User: How does a small protein grip a surface crowded with arginines, where polar loops and a few acidic and nonpolar side chains also need partners? The target is a bacterial protein with a tyrosine-specific phosphatase domain, and the binder has 66 residues.

Target: MDAASRQAPRTRGEPSVGPSLRHWGVVWERRLTRSGIPKDDLAWQWLRGQGVRSIVTFRMQNDTDYGRFGFERVLRLPISGNPPANPPRRDQAEEFLRFIQDPQNAPVHMHCNSGRDRTGMMAALARYSIDGWPMEKAIEEARSYRHGEDLPPKRMAWLYKWARQHKPGSHRLNR

Starting binder: PPPPTFTPDMLYSQKFNLFYDWYMKNVASDDDAASWQSPSDSGDGDGSDPEVVQRFERRFDEQLAQ

Here is the predicted structure of the unmutated complex.
Amino acid sequence: MDAASRQAPRTRGEPSVGPSLRHWGVVWERRLTRSGIPKDDLAWQWLRGQGVRSIVTFRMQNDTDYGRFGFERVLRLPISGNPPANPPRRDQAEEFLRFIQDPQNAPVHMHCNSGRDRTGMMAALARYSIDGWPMEKAIEEARSYRHGEDLPPKRMAWLYKWARQHKPGSHRLNR
Amino acid sequence: PPPPTFTPDMLYSQKFNLFYDWYMKNVASDDDAASWQSPSDSGDGDGSDPEVVQRFERRFDEQLAQ
Repeated sequence: MDAASRQAPRTRGEPSVGPSLRHWGVVWERRLTRSGIPKDDLAWQWLRGQGVRSIVTFRMQNDTDYGRFGFERVLRLPISGNPPANPPRRDQAEEFLRFIQDPQNAPVHMHCNSGRDRTGMMAALARYSIDGWPMEKAIEEARSYRHGEDLPPKRMAWLYKWARQHKPGSHRLNR
Repeated sequence: PPPPTFTPDMLYSQKFNLFYDWYMKNVASDDDAASWQSPSDSGDGDGSDPEVVQRFERRFDEQLAQ
């Protein structure tokens, strides 16, 4: 079954039964999705209604009661959104890659504030490290969420350094 | 109270959560804590004052090194 024909997310701005989520995207159909931080309870409730069990947040703030929406797991992997737009630490990246692949956590939804920068960097990391995409392809996907603009220089440099140190798909746990 | 200690088997997220809760309760000034909790609607940033975030990160790095 074509993943794009099942549970396709609502296009931003289109009328639908669900709320719009900023910079919504599907990384792995029914297993991993991404967006900016949901802006109201309806958006959070919609995510839970879609079956999302786990949240990954890259925001520094601890201001959301994820439990009241029924999410079973929350992984906080804070990455500052402010200049100089630092990359993740290696152990943050390793923990992230293990968490999103654990079937007990799926479906996972990940977010930062806007859903474009920190989330884009971590999505590119997943594409390279798990899906086996060339890093250039993963970064092109990140650009598509940013109106064609590159991720900040330190985050770009970190991703290419990661690609020099690991083969594509090197962190895929199960086949 | 003293800062939390970490064990080698702790995940990054566990260390962060433990330290964050301690720091916000015991170290952050009221102004810093208020600044940290307010999400921003603007841009890609968190809305937190960069100096507030940098103070936290420096202290956390020090604790991780122990």

Model: It has to match charge and shape together, while replacing the hydrogen bonds that buried polar groups would otherwise make with water. All structures and binding effects here are computed, not measured. Each mutant is compared with the template, the best binder so far.

User: What happens on changing tyrosine 20 to asparagine? This first-helix ring rests against the target's Asn62.

Model: Predicted affinity falls, and the mutant has no reliable placement on the target. The shorter side chain may give up the ring's contact without offering anything in return.

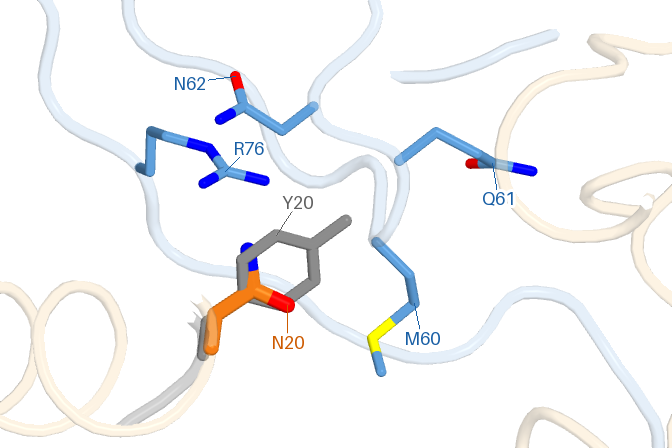
Tyrosine 20 to asparagine near Asn62 and Arg76, with the old side chain gray, the new one orange and target residues blue. Each close-up shows one of several predicted models, with close polar atoms joined by dashes; the text follows the consensus of the predictions, so the two can differ.

User: What about serine 48 to glutamine together with aspartate 61 to glycine? The loop serine hydrogen-bonds to the target's Gln61 and, through its backbone, Asn82. The third-helix aspartate forms a salt bridge with the target's Arg89.

Model: The modelled interaction gets much weaker, and the binding arrangement becomes uncertain. Glycine could loosen the helix, or glutamine could fit the loop poorly, but their effects cannot be separated.

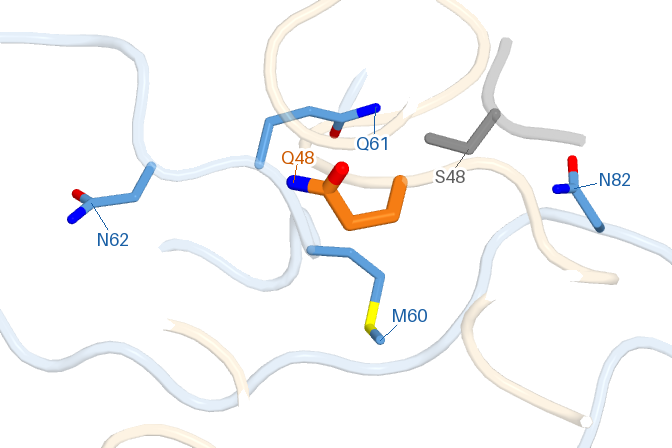
Serine 48 to glutamine, overlaid on the template's pose, near the target's Met60, Gln61 and Asn82.

User: And aspartate 46 to asparagine? This loop residue pairs with the target's Arg118 and hydrogen-bonds to Gln61 and Gly81.

Model: Predicted affinity holds about level, so the template stays. Asparagine keeps both hydrogen bonds but loses the salt bridge, and the binder's Ser48 lets go of Asn82. Shape and hydrogen bonding may matter more here than charge.

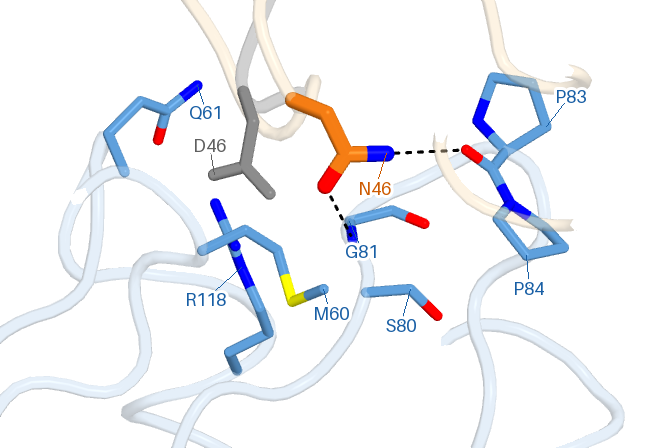
Aspartate 46 to asparagine among the target's Gln61, Gly81 and Arg118.

User: How does glycine 43 to glutamine fare? The glycine, in the same loop, only grazes the target's Asn113 and Ser114.

Model: By the score it is a draw. Gln43 bonds to Asn113 through its backbone, and the binder's Asp41 gains a bond to the target's Arg22, while the binder's Trp36 loses one to Met60. These shifts may cancel.

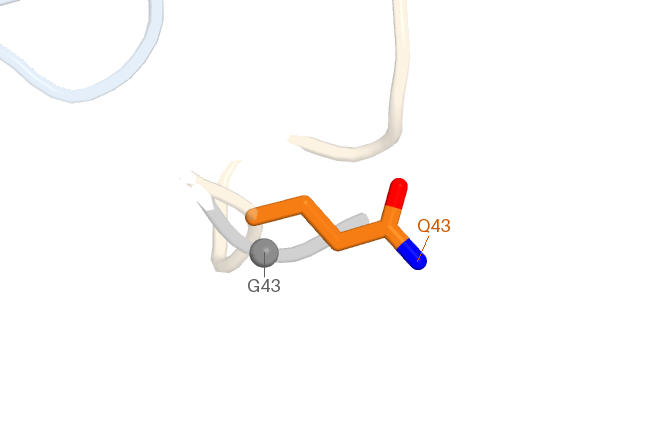
Glycine 43 to glutamine, with no target residue near enough to draw.

User: Take serine 38 to alanine, at a loop position that just brushes the target's Gln61.

Model: The modelled interaction gets stronger, and this mutant becomes the template. Alanine makes no more contact than serine did. Nearby, the binder's Asp41 replaces Ser40 as a backbone partner for the target's Asn113 and loses its salt bridge to Lys39, while the binder's Ser42 bonds to Arg22. The gain may come indirectly, from the loop settling differently.

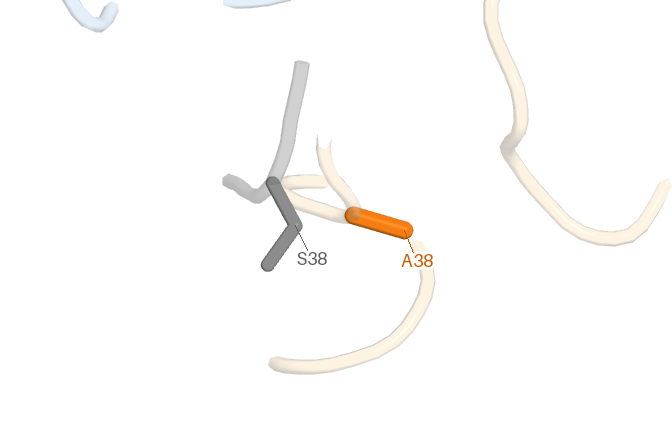
Serine 38 to alanine, with no target residue close enough to appear.

User: What of phenylalanine 16 to serine plus serine 42 to aspartate? The first-helix ring lies against the target's Arg76 and Pro78, and the loop serine's backbone bonds to Arg22.

Model: Predicted affinity rises, and both mutations enter the template. Ser16 hardly reaches Pro78, while Asp42 forms salt bridges with the target's Arg22 and Lys39. The binder's Asp44 gains a backbone bond to Asn82 but loses its pairing with Arg116. An acid between two positive groups is a plausible explanation, though neither mutation is tested alone.

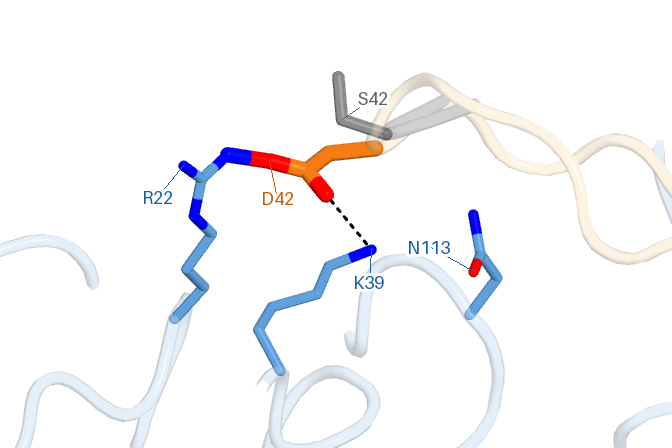
Serine 42 to aspartate beside the target's Arg22, Lys39 and Asn113.

User: Suppose we change asparagine 17 to histidine. In this template, the first-helix asparagine only skims the target's Arg76.

Model: That mutant is far inferior by the score. His17 finds no lasting partner, and the binder's Val53 and Gln54 lose contact with the target's Met60 and Pro84. The bulkier ring may shift the binder, but the local contacts do not explain so large a drop.

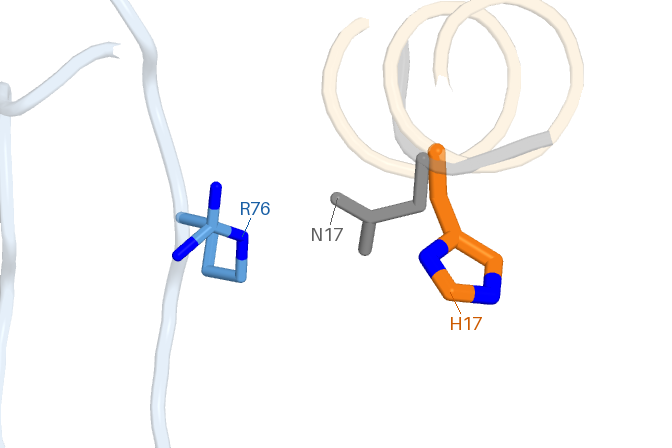
Asparagine 17 to histidine near the target's Arg76.

User: How about tryptophan 36 to phenylalanine? From the second helix, it leans on the target's Met60 and Gln61 and hydrogen-bonds to both.

Model: The modelled interaction is essentially unchanged, and the template keeps tryptophan. Phenylalanine retains only the Met60 contact, while the binder's Asp44 regains its salt bridge with Arg116. An aromatic ring against the methionine may be enough.

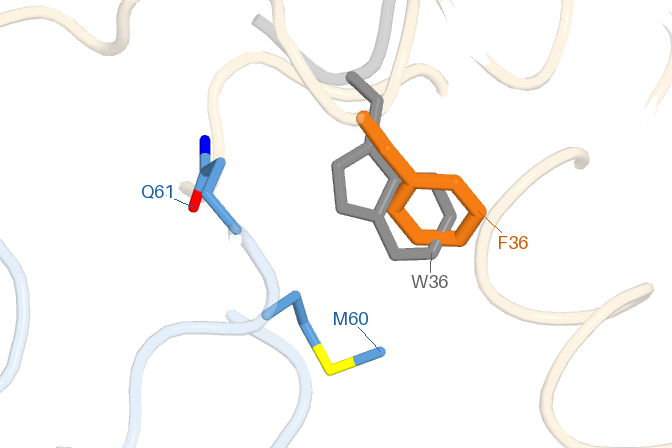
Tryptophan 36 to phenylalanine at the target's Met60 and Gln61.

User: What does aspartate 42 to phenylalanine do? This is the loop acid paired with the target's Arg22 and Lys39.

Model: Predicted affinity falls sharply, with no dependable bound arrangement. Phenylalanine cannot form those salt bridges. Since earlier templates manage with serine, putting a large nonpolar ring in this polar spot probably adds to the cost.

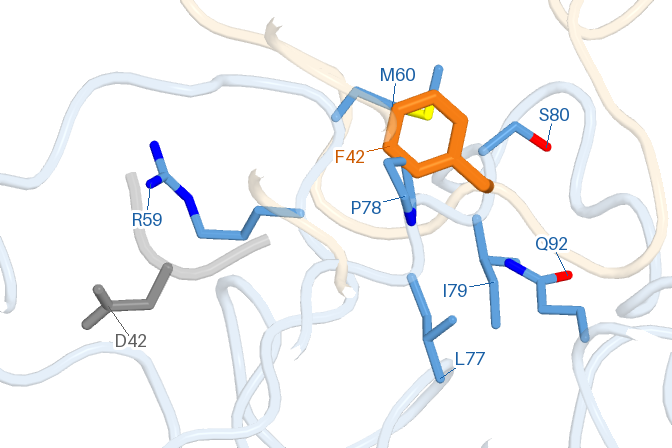
Aspartate 42 to phenylalanine, overlaid on the template's pose, with target residues including Arg59, Met60 and Pro78.

User: And serine 13 to glutamate? In the first helix, it hydrogen-bonds to the target's Glu95 through both side chain and backbone.

Model: Here the modelled interaction gets far weaker, and the binder's position is left in doubt. The mutation replaces a small hydrogen-bond donor with a longer acid, which probably repels Glu95.

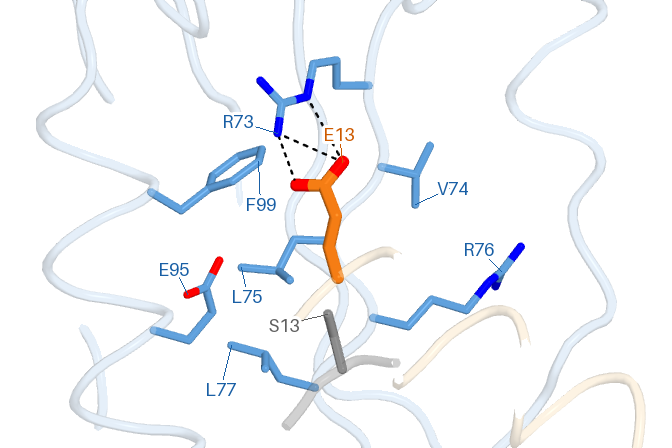
Serine 13 to glutamate near the target's Leu75, Arg76 and Glu95.

User: What happens with serine 48 to isoleucine? In the current template, this loop serine has no persistent contact with the target.

Model: The mutant is superior by the score and becomes the template. Ile48 nestles against the target's Met60 and Gln61. The binder's Gly45 gains a bond to Asn113, and its Asp46 gains one to the Met60 backbone as Trp36 loses its own. A branched nonpolar side chain likely covers the methionine in a way serine cannot.

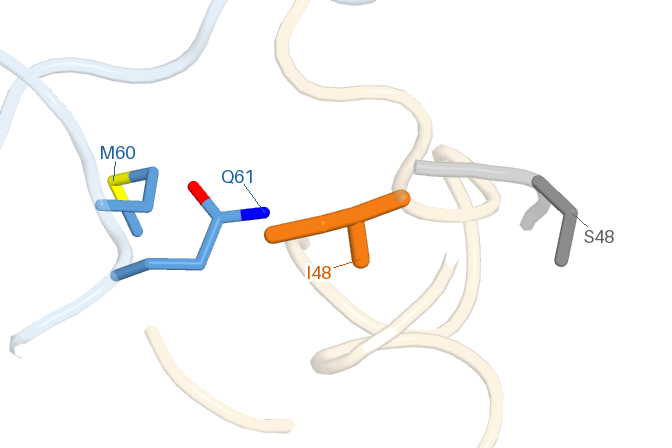
Serine 48 to isoleucine at the target's Met60 and Gln61, with the earlier binder overlaid on the new pose.

User: Consider tyrosine 20 to glutamate. The ring now both rests on the target's Asn62 and hydrogen-bonds to its backbone.

Model: There is little change in predicted affinity, so tyrosine stays. Glu20 trades Asn62 for a salt bridge with the target's Arg76. That may repay the loss of the ring, as the shorter, neutral asparagine could not.

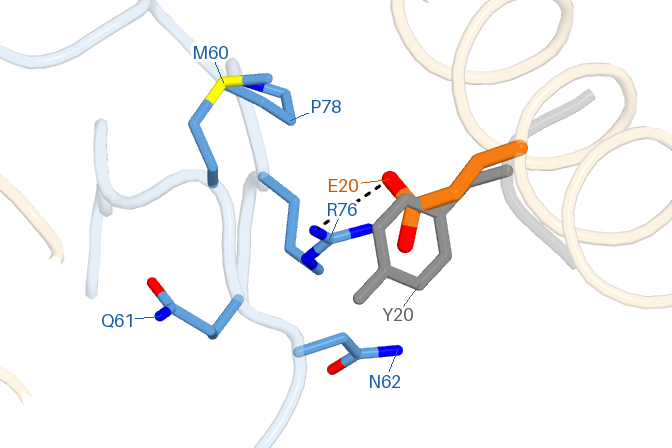
Tyrosine 20 to glutamate near the target's Asn62, Arg76 and Pro78.

User: What about leucine 64 to lysine? This third-helix leucine lies against the target's Arg89.

Model: The modelled interaction gets weaker. Lysine brings a positive charge close to the arginine, and the binder's Tyr12 loses contact with the target's Leu77. Repulsion in place of a nonpolar contact is the likely cause.

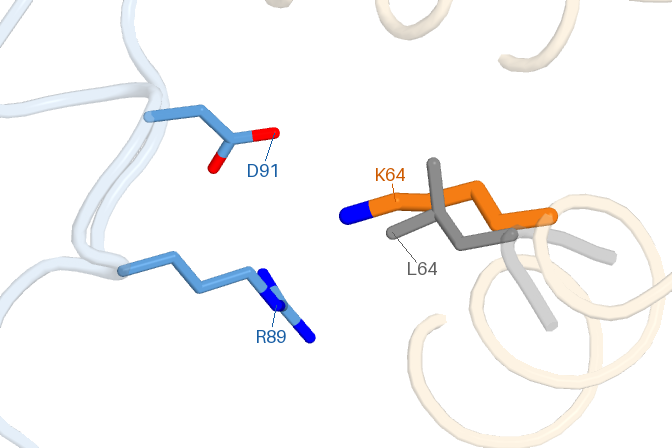
Leucine 64 to lysine beside the target's Arg89 and Asp91.

User: How do tyrosine 12 to histidine and serine 40 to leucine fare together? The first-helix tyrosine touches the target's Leu77, Arg89, Asp91 and Gln92, and its backbone bonds to Glu95. The loop serine hydrogen-bonds to Asn113.

Model: The score puts them about level with the template, and neither is kept. His12 loses Leu77, holds the other contacts and adds hydrogen bonds to Asp91 and Gln92. Leu40 exchanges Asn113 for the target's Ile37. Both could be harmless, or one could offset the other.

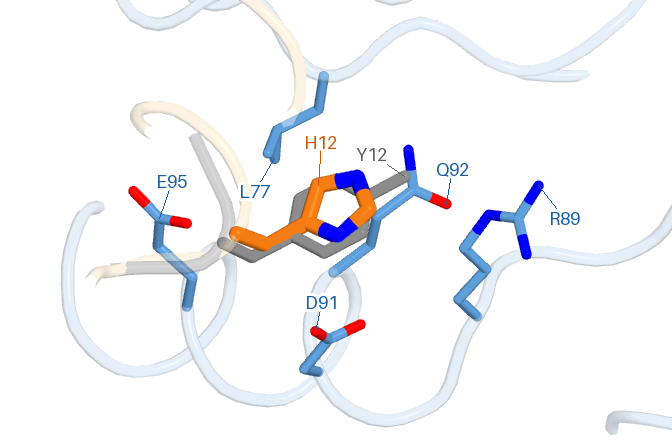
Tyrosine 12 to histidine among the target's Leu77, Arg89, Asp91, Gln92 and Glu95.

User: And aspartate 61 to isoleucine, where the third helix forms its salt bridge with the target's Arg89?

Model: Predicted affinity scarcely moves, and the template stands. Ile61 makes only glancing contact with Arg89, so the bridge seems dispensable. Its loss alone is therefore unlikely to explain the earlier drop with Gln48 and Gly61.

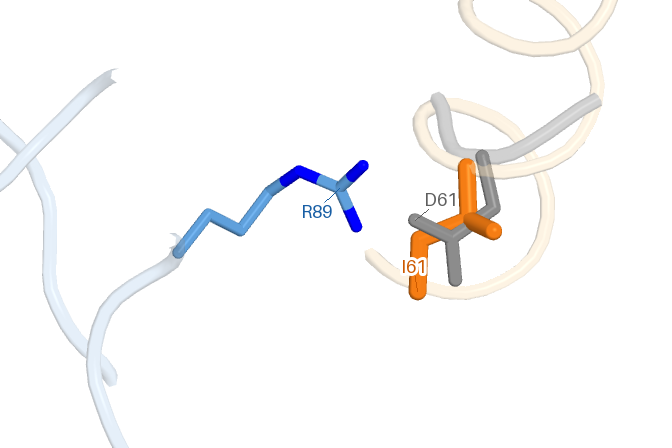
Aspartate 61 to isoleucine near the target's Arg89.

User: Which design is best overall?

Model: The one combining phenylalanine 16 to serine, serine 38 to alanine, serine 42 to aspartate and serine 48 to isoleucine. Its predicted affinity is far above the starting binder's, and its interface is modelled with confidence.

Final binder: PPPPTFTPDMLYSQKSNLFYDWYMKNVASDDDAASWQAPSDDGDGDGIDPEVVQRFERRFDEQLAQ

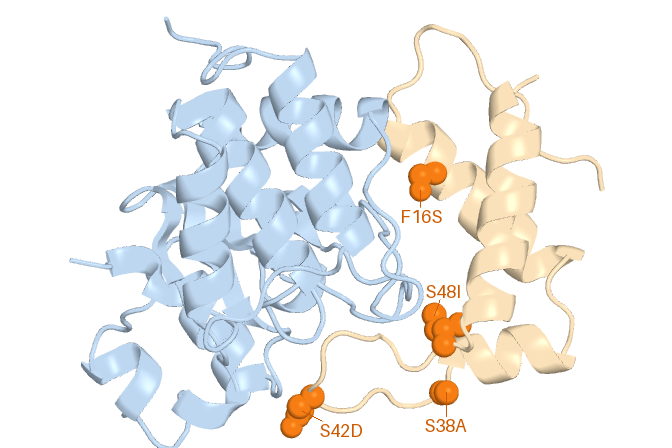
The final complex, with the target pale blue, the binder pale orange and side chains that differ from the start as orange spheres.

User: So what does this target want from a binder?

Model: The predictions favor an acidic loop threaded among the target's positive residues. The binder's Asp42 meets Arg22 and Lys39, Asp44 meets Arg146, and Asp46 meets Arg118, while the loop's backbone bonds repeatedly to Asn113. Not every salt bridge counts equally, since positions 46 and 61 each tolerate an uncharged replacement.

They also favor nonpolar cover for the target's Met60 and Gln61, from isoleucine at binder position 48 and an aromatic ring at 36, with alanine nearby at 38. In the first helix, they favor a small hydrogen-bond donor at 13 facing the target's Glu95, asparagine at 17, and tyrosine or glutamate at 20. Leucine suits position 64, against the target's Arg89.

The choices to avoid, by these predictions, are an acid at 13, lysine at 64, a bulky nonpolar ring at 42, histidine at 17, asparagine at 20, and the combination of Gln48 with Gly61.